The target is a DinB-like domain-containing protein; the sequence shown may be only one domain of it.

Target sequence: MNLLQASLTGGAAFREVDALLGDLTYDEARHPAVPHTLAELIAHLRVTTRASLDLVTGQAQEWPDDLDVWPAPPATEAEFDALLTDLRLMLAEASALARDPSSRARDVLTDLAVHNAYHWGQVALLRRQAGTEFEEVFE

Starting binder sequence: SPKMYRFDTKIIIELDKNPTEINFSFESDDPSDIELGFLIAAAIAQGYLDTEIFKDADVEIEIEVEEIN

The predicted pose of the binder on its target:
Amino acid sequence: MNLLQASLTGGAAFREVDALLGDLTYDEARHPAVPHTLAELIAHLRVTTRASLDLVTGQAQEWPDDLDVWPAPPATEAEFDALLTDLRLMLAEASALARDPSSRARDVLTDLAVHNAYHWGQVALLRRQAGTEFEEVFE
Amino acid sequence: SPKMYRFDTKIIIELDKNPTEINFSFESDDPSDIELGFLIAAAIAQGYLDTEIFKDADVEIEIEVEEIN
């Protein structure tokens, strides 16, 4: 497994990402937070990851001009669970495509990995606050 | 067979002398992958820095490289 694959997977090679997402519930994900809730972040990551995969696979030739990258978050637990499952499958697909990518696919998947890592920082912080009395330490 | 390297990445985000530490490791046969490793670590740290609580934090990123047999 190469570094780009490891950076993209929420699974076996990137245990931090799997730990961040593996037990995330809708009740936690809809908890109010700034700048975004966990549910909003997961919806955002799913849309942007899907768009990146479509570029890599050739289903799209360009980034869509009017893509809504901040869609409304899921309104139900069932919708959230499906969205989270879909994102985790797309991350596994991205990792598989990163095994021996063309030059263009490598560039798209690198941008995806960097973008997702940015949001992994936000997810890690929000989940840590929920689990650790983190804000009391910094008051 | 090509040489393999282990990259042990540590991100230290310190606010008011209270450090938060994020650790992850990866392996590669390409030593230039350290550049992507720093990009990933910097992106994670920036996700923290873009919150109100951590906007004034100090960040350190360390990547230790070790050749594996």

Nobody has measured any of this binding: the structures and the outcomes below are all computed predictions.

In the computational model, does I40M + G47L, two mutations on helix 1 of the starting binder, tighten or loosen the complex with the target? It is predicted to loosen it greatly, so the starting binder remains the current lead. There, the binder's I40 sits against the target's S7, A113, V114 and A117, while G47 only grazes Y118 and Q122. The mutant has no reliably modelled placement, so its new contacts can't be read. One inference is that leucine is too bulky where glycine fits closely, but the two mutations aren't separated.

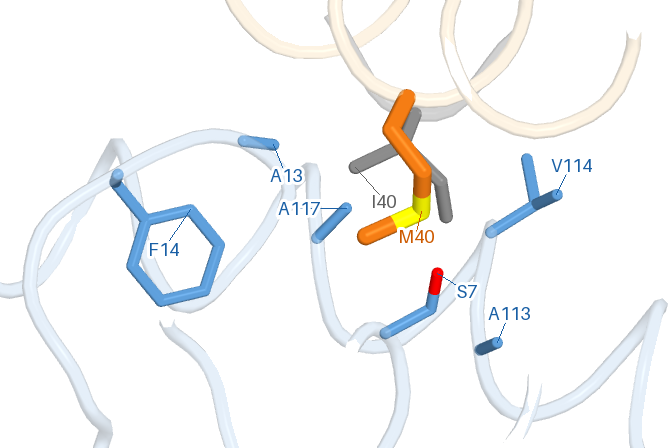
Close-up of I40M, with the old side chain in gray, the new one in orange and the target's S7, A13, F14, A113, V114 and A117 in blue. Dashes in these pictures mark polar contacts in a single prediction; the text goes by what most predictions agree on, which may be fewer bonds.

Would L15M, on strand 1, make the binder better? Probably not; it is predicted to perform about the same, and the current lead stays. The binder's L15 rests against the target's F138, and M15 has no lasting contact. The modelled pose also shifts: T51 gains L126 and E52 gains L125, while Y48 loses G121 and F54 loses L125. These gains and losses may roughly cancel, which would fit a position that contributes little.

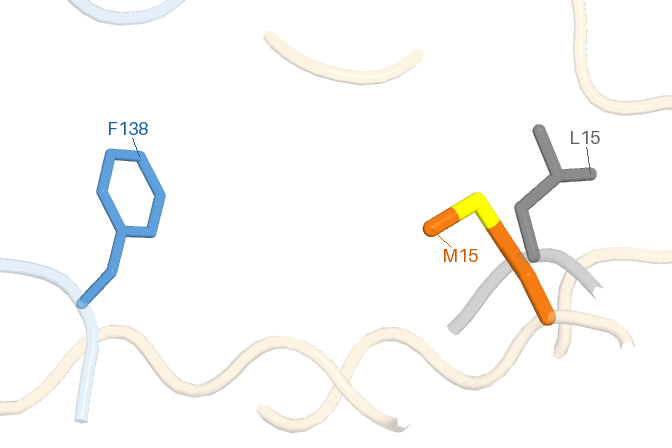
Close-up of L15M, with the target's F138.

How would E27Y + F54L change the binder's engagement with the target? It is predicted to weaken engagement, and the current lead is kept. E27, on strand 2, makes only slight contact with the target's M1 and L3. F54, in a loop, does more, lying against L125, F134 and F138. The mutant's pose is too uncertain to show what replaces these contacts. Leucine lacks phenylalanine's aromatic ring, which may matter beside two target phenylalanines, but E27Y could equally be at fault.

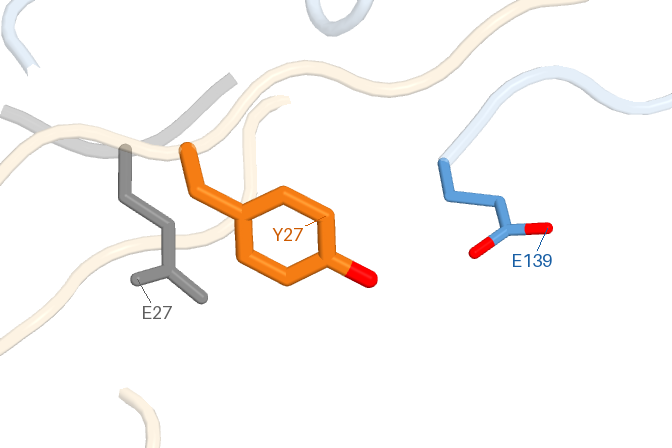
Close-up of E27Y, with the target's E139.

In the computational model, does N18K + L39R tighten or loosen the complex? It is predicted to tighten it, and both mutations carry forward into a new current lead. On helix 1, L39 only brushes the target's V114, whereas R39 packs firmly against it. On strand 2, N18 has a marginal contact with V137, and K18 has none that lasts. The longer arginine probably reaches V114 better, its carbon chain suiting valine. That makes L39R the more visible change, though the model doesn't test it alone.

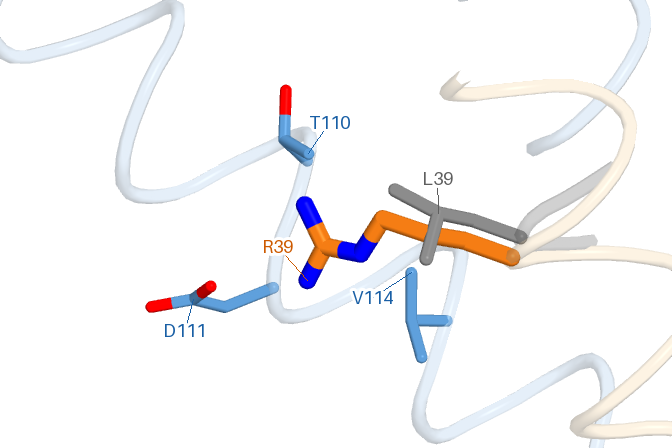
Close-up of L39R, with the target's T110, D111 and V114.

Would R39V + G47M make the binder better? Probably not; it is predicted to be far worse, so the lead keeps R39 and G47. R39 lies against the target's V114, and G47 is a near-bare spot close to Y118 and Q122. The mutant again lacks a dependable pose. Valine is shorter than arginine and methionine much larger than glycine, so lost reach and crowding are both plausible, and the pair doesn't say which dominates.

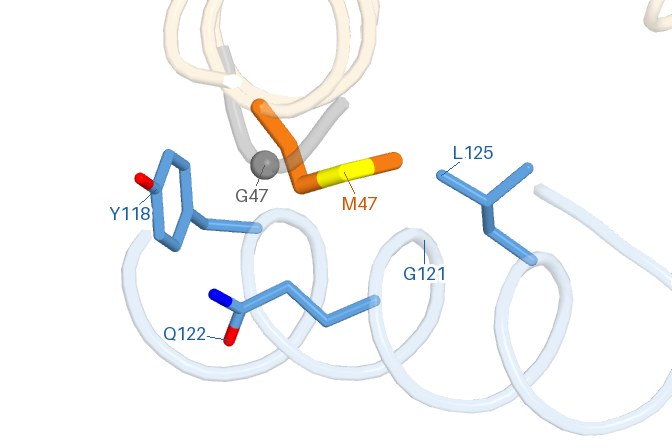
Close-up of G47M, with the target's Y118, G121, Q122 and L125.

How would F24R, on strand 2, change the binder's engagement with the target? It is predicted to strengthen engagement, and R24 joins the current lead. In that lead, F24 has only a faint contact with the target's G11. R24 lies along A12, A13, F14 and R15, and its side chain hydrogen-bonds to the backbone of F14. Nearby, F26 gains N2 and A6, and I44 gains F14. Arginine's polar end can form a hydrogen bond that phenylalanine's ring cannot, which probably outweighs the cost of placing it near the target's like-charged R15.

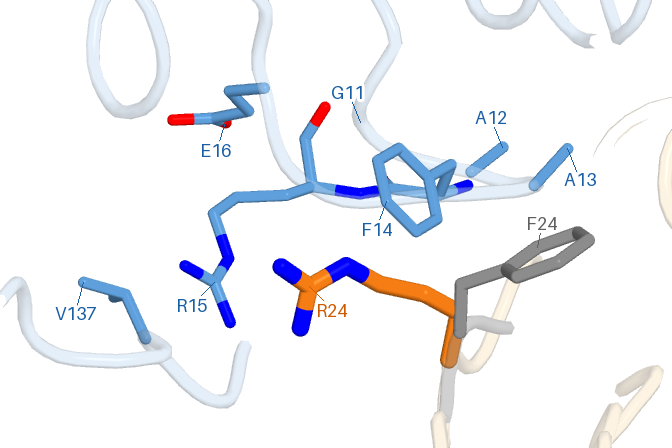
Close-up of F24R, with the target's G11, A12, A13, F14, R15, E16 and V137.

In the computational model, does S25A, next door on strand 2, tighten or loosen the complex? It is predicted to loosen it greatly, and the lead keeps S25. This is a puzzling result: S25 has no lasting contact with the target, and the change removes only a small hydroxyl group. The mutant has no trustworthy pose, so the contacts offer no explanation.

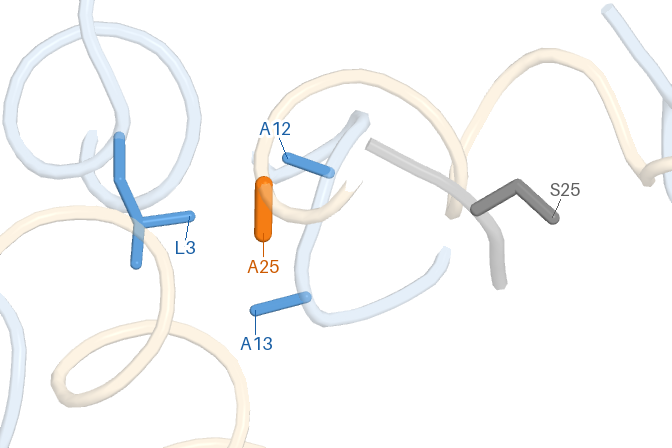
Close-up of S25A, the mutant laid onto the earlier design's pose, with the target's L3, A12 and A13.

Would S25A + G37L make the binder better? Probably, yes; it is predicted to be far better, and both mutations enter the current lead. On helix 1, G37 scarcely meets the target's L3, while L37 packs against L3 and A12. A25 makes light contact with G11 and A12. Elsewhere, I40 gains F14 and G47's backbone gains a hydrogen bond to Q122, while I22 loses F14. Since S25A alone is predicted to do badly, the gain depends on having G37L present. Leucine probably helps by filling a greasy spot that glycine leaves empty, though G37L by itself is untested.

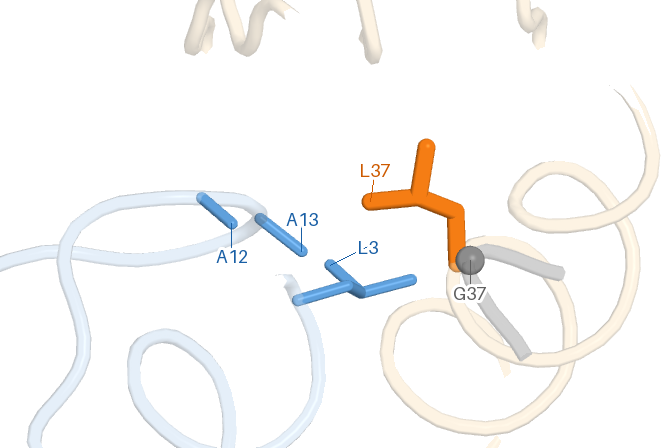
Close-up of G37L, with the target's L3, A12 and A13.

How would K17E + F26S change the binder's engagement with the target? It is predicted to weaken engagement, so the lead is unchanged. K17, in a loop, has no steady contact with the target, and neither does E17. F26, on strand 2, covers N2, L3, A6 and A12, but S26 keeps only A12. The binder's R39 gains a salt bridge with the target's D111, which evidently isn't enough to compensate. The likely reason is that small, polar serine can't cover the greasy surface that phenylalanine does.

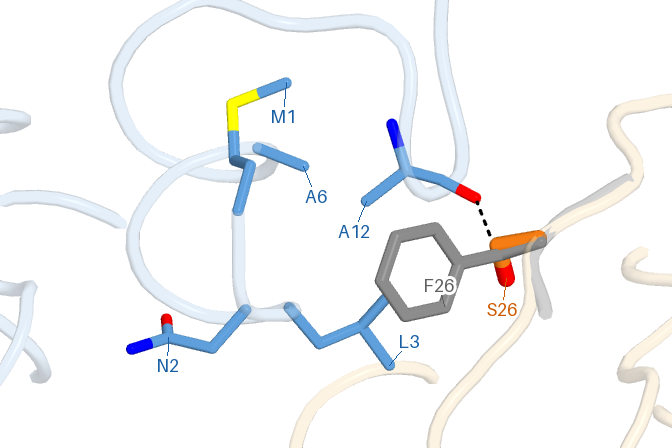
Close-up of F26S, with the target's M1, N2, L3, A6 and A12.

In the computational model, does I40L + F54I tighten or loosen the complex? It is predicted to loosen it, and the lead keeps I40 and F54. I40 touches the target's S7, A13, F14, A113, V114 and A117; L40 loses F14 and A117. F54 rests on L125, and I54 has no lasting contact. Further losses are F26 with A6, A43 with V114, and G47's backbone hydrogen bond to Q122. Leucine is the same size as isoleucine but differently branched, so shape may matter here, though the two mutations share the blame.

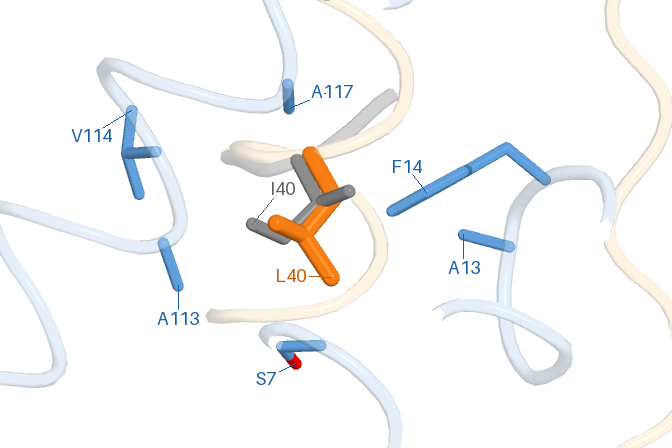
Close-up of I40L, with the target's S7, A13, F14, A113, V114 and A117.

Would L37Q + A43Y, both on helix 1, make the binder better? Probably not; it is predicted to be far worse, and the lead stands. L37 lies on the target's L3 and A12, and A43 fits against V114, A117 and Y118. No reliable pose emerges for the mutant. Glutamine is polar where leucine meets greasy neighbors, and tyrosine is very large for a spot where alanine already has three contacts. Either could do the damage.

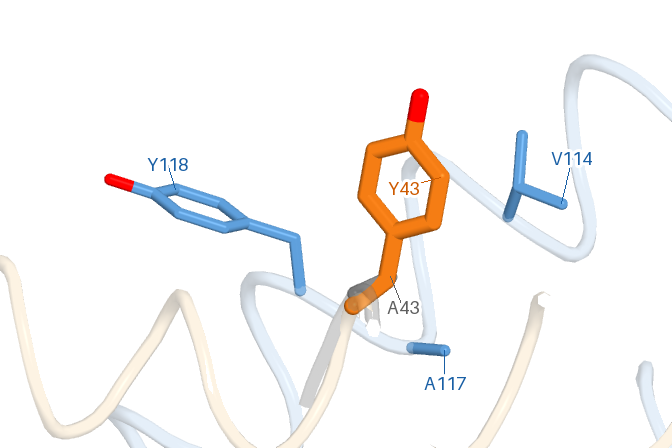
Close-up of A43Y, with the target's V114, A117 and Y118.

How would F26V + I44P change the binder's engagement with the target? It is predicted to weaken engagement severely, leaving the lead as it is. V26 keeps only a slight touch on the target's L3, where F26 covers N2, L3, A6 and A12. On helix 1, P44 holds the F14 and A117 contacts of I44 and adds F138. I13 also gains F138, but R24 leaves F14 and R15 and instead hydrogen-bonds to the backbone of E139. Valine is too small to replace phenylalanine's coverage, and proline tends to disrupt helices, so both mutations are suspects.

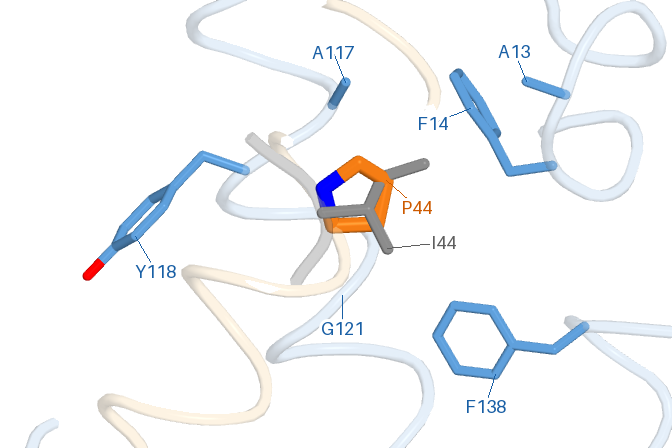
Close-up of I44P, with the target's A13, F14, A117, Y118, G121 and F138.

In the computational model, does F26S + F54Y tighten or loosen the complex? It is predicted to loosen it, so F26 and F54 stay in the lead. S26 again retains only the target's A12, and R39 again gains its salt bridge with D111. Y54 keeps F54's contact with L125. The visible loss is therefore at position 26, where serine is probably too small and polar, although F54Y isn't tested separately.

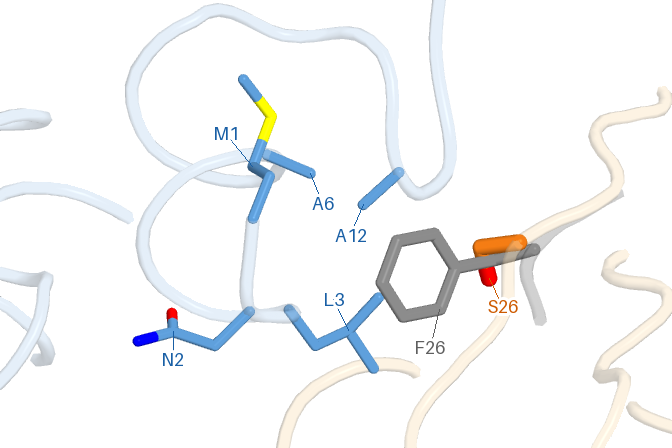
Close-up of F26S, with the target's M1, N2, L3, A6 and A12.

Would K17E, now on its own, make the binder better? Probably not; it is predicted to be about the same, and the lead keeps K17. Neither side chain has a steady contact with the target, so even a reversal of charge has little to act on. This also suggests that F26S is what harms the earlier K17E + F26S mutant.

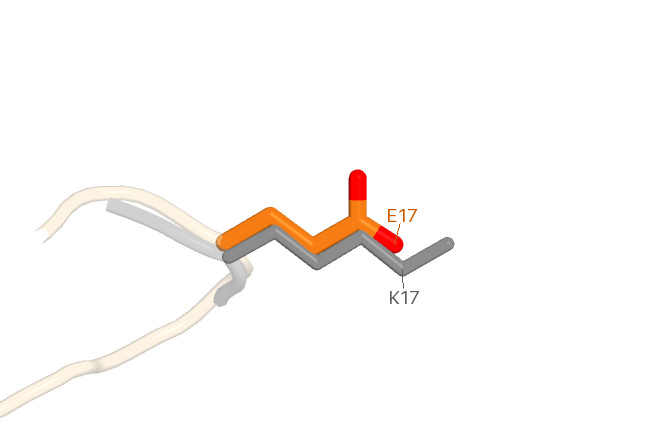
Close-up of K17E, where no target residue is close enough to be drawn.

How would T20V, on strand 2, change the binder's engagement with the target? It is predicted to leave engagement about the same, and the lead keeps T20. T20 has a faint contact with the target's R128, while V20 packs against F138. Valine is the greasier side chain and suits a phenylalanine neighbor, but this one new contact seems to add little overall.

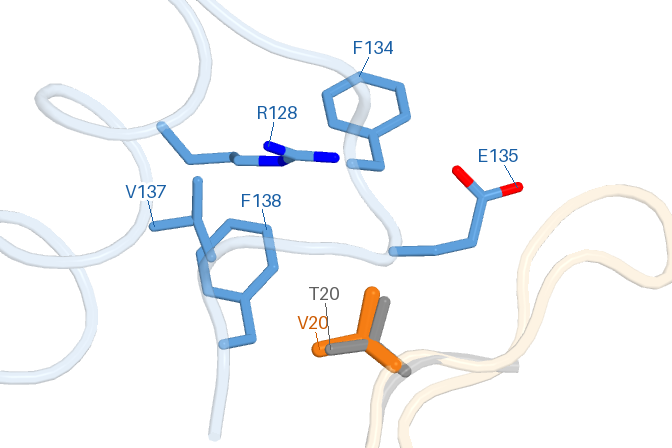
Close-up of T20V, with the target's R128, F134, E135, V137 and F138.

In the computational model, does R24F + R39L, which puts back the starting residues at both positions, tighten or loosen the complex? It is predicted to loosen it, and both arginines stay in the lead. F24 still meets the target's A12, A13 and F14, but loses G11, R15 and the hydrogen bond to F14's backbone. L39 has only a weak hold on V114. L37 also loses A12, and I40 loses F14. The missing hydrogen bond is a likely factor, even though the like-charge clash with R15 disappears too.

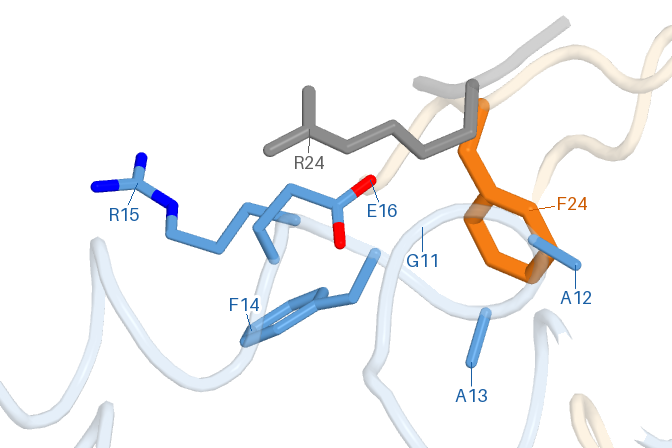
Close-up of R24F, with the target's G11, A12, A13, F14, R15 and E16.

Would R24L + F26L make the binder better? Probably not; it is predicted to be far worse, and the lead holds. L24 keeps only the target's A13 and F14, without R24's hydrogen bond, and L26 keeps only L3. L37 loses A12, and G47's backbone loses its hydrogen bond to Q122. Leucine probably falls short in different ways: it is nonpolar where arginine bonds, and smaller than phenylalanine. The mutant can't apportion the harm.

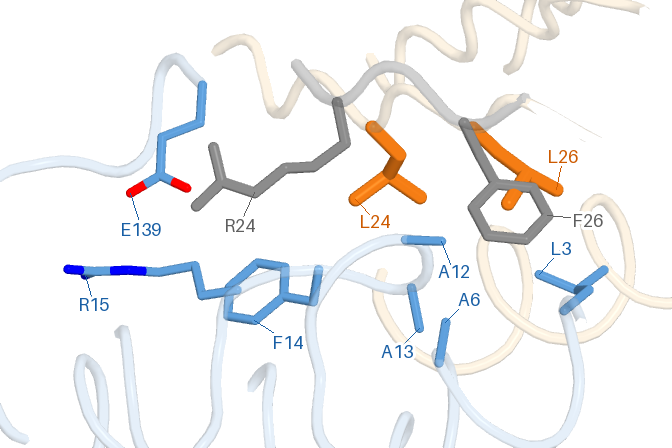
Close-up of R24L and F26L, with the target's L3, A6, A12, A13, F14, R15 and E139.

How would R24A + L37F change the binder's engagement with the target? It is predicted to weaken engagement severely, so the lead keeps R24 and L37. A24 retains only the target's A13. F37, by contrast, keeps L3 and A12 and adds A13. The contacts therefore point to R24A, since alanine is too short and nonpolar to do arginine's work, but a poor fit for the larger F37 can't be excluded.

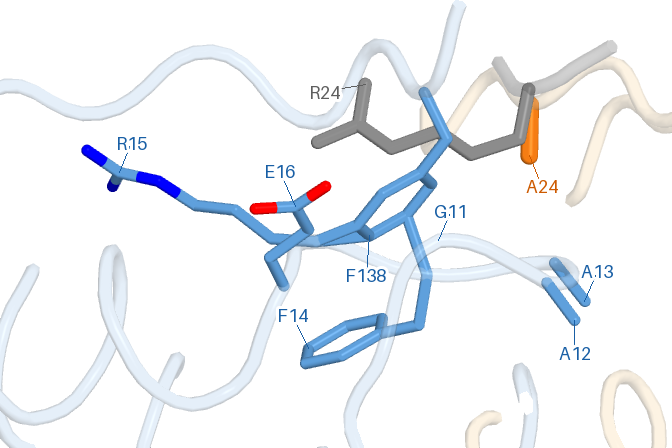
Close-up of R24A, with the target's G11, A12, A13, F14, R15, E16 and F138.

In the computational model, does Q46K + F54L tighten or loosen the complex? It is predicted to loosen it, and the lead keeps Q46 and F54. K46 still lies against the target's Y118, and L54 still reaches L125. Y48 gains F138, but A43 loses V114 and G47's backbone loses its hydrogen bond to Q122. The contacts at the mutated positions don't explain the drop; the losses nearby may contribute.

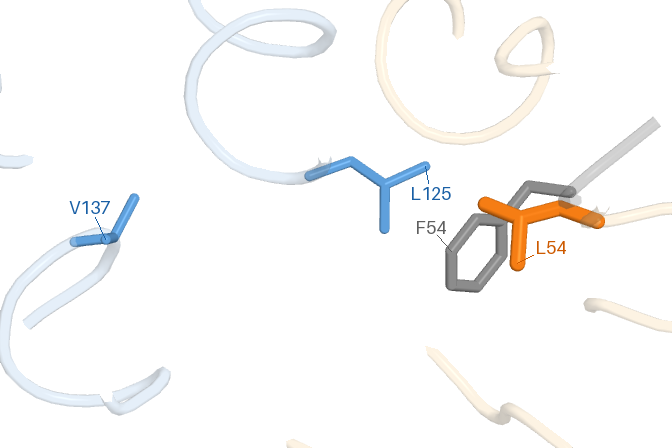
Close-up of F54L, with the target's L125 and V137.

The best design overall is thus the lead carrying N18K, F24R, S25A, G37L and L39R, predicted to be far better than the starting binder.

Final binder sequence: SPKMYRFDTKIIIELDKKPTEINRAFESDDPSDIELLFRIAAAIAQGYLDTEIFKDADVEIEIEVEEIN

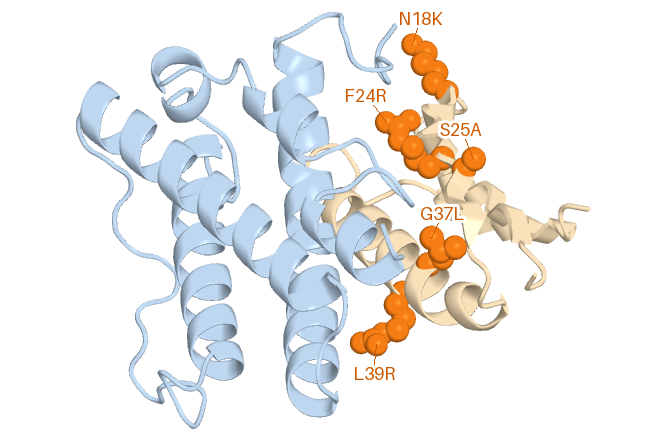
The whole final complex, with the target in pale blue, the binder in pale orange and the side chains that differ from the start as orange spheres.

What does this target want from a binder? The predictions favor a greasy helix face, with I40 at its center against the target's S7, A13, F14, A113, V114 and A117, and L37 covering L3 and A12. They also favor small residues at A43 and G47, where the helix runs close to Y118; every larger side chain tried there does badly, though always alongside another mutation. On strand 2, F26 should stay large and aromatic: serine, valine and leucine all lose contacts, and serine is the best-supported culprit.

Position 24 favors arginine, which combines reach with a hydrogen bond to F14's backbone. Phenylalanine does worse there in the one direct swap, and phenylalanine, leucine and alanine all do worse in later pairs. Arginine also looks preferable at position 39, beside V114, but its gain arrives together with N18K. Position 25 depends on its surroundings: alanine is predicted to hurt beside G37 and to work beside L37. F54 is best left alone, since leucine, isoleucine and tyrosine all appear in weaker pairs. Positions 15, 17 and 20 tolerate the single changes tried, so they offer little leverage. Above all, the predictions advise against bulk where the helix sits close, polar side chains on the greasy patch around L3, and proline within the helix, with the last resting on a single paired mutant.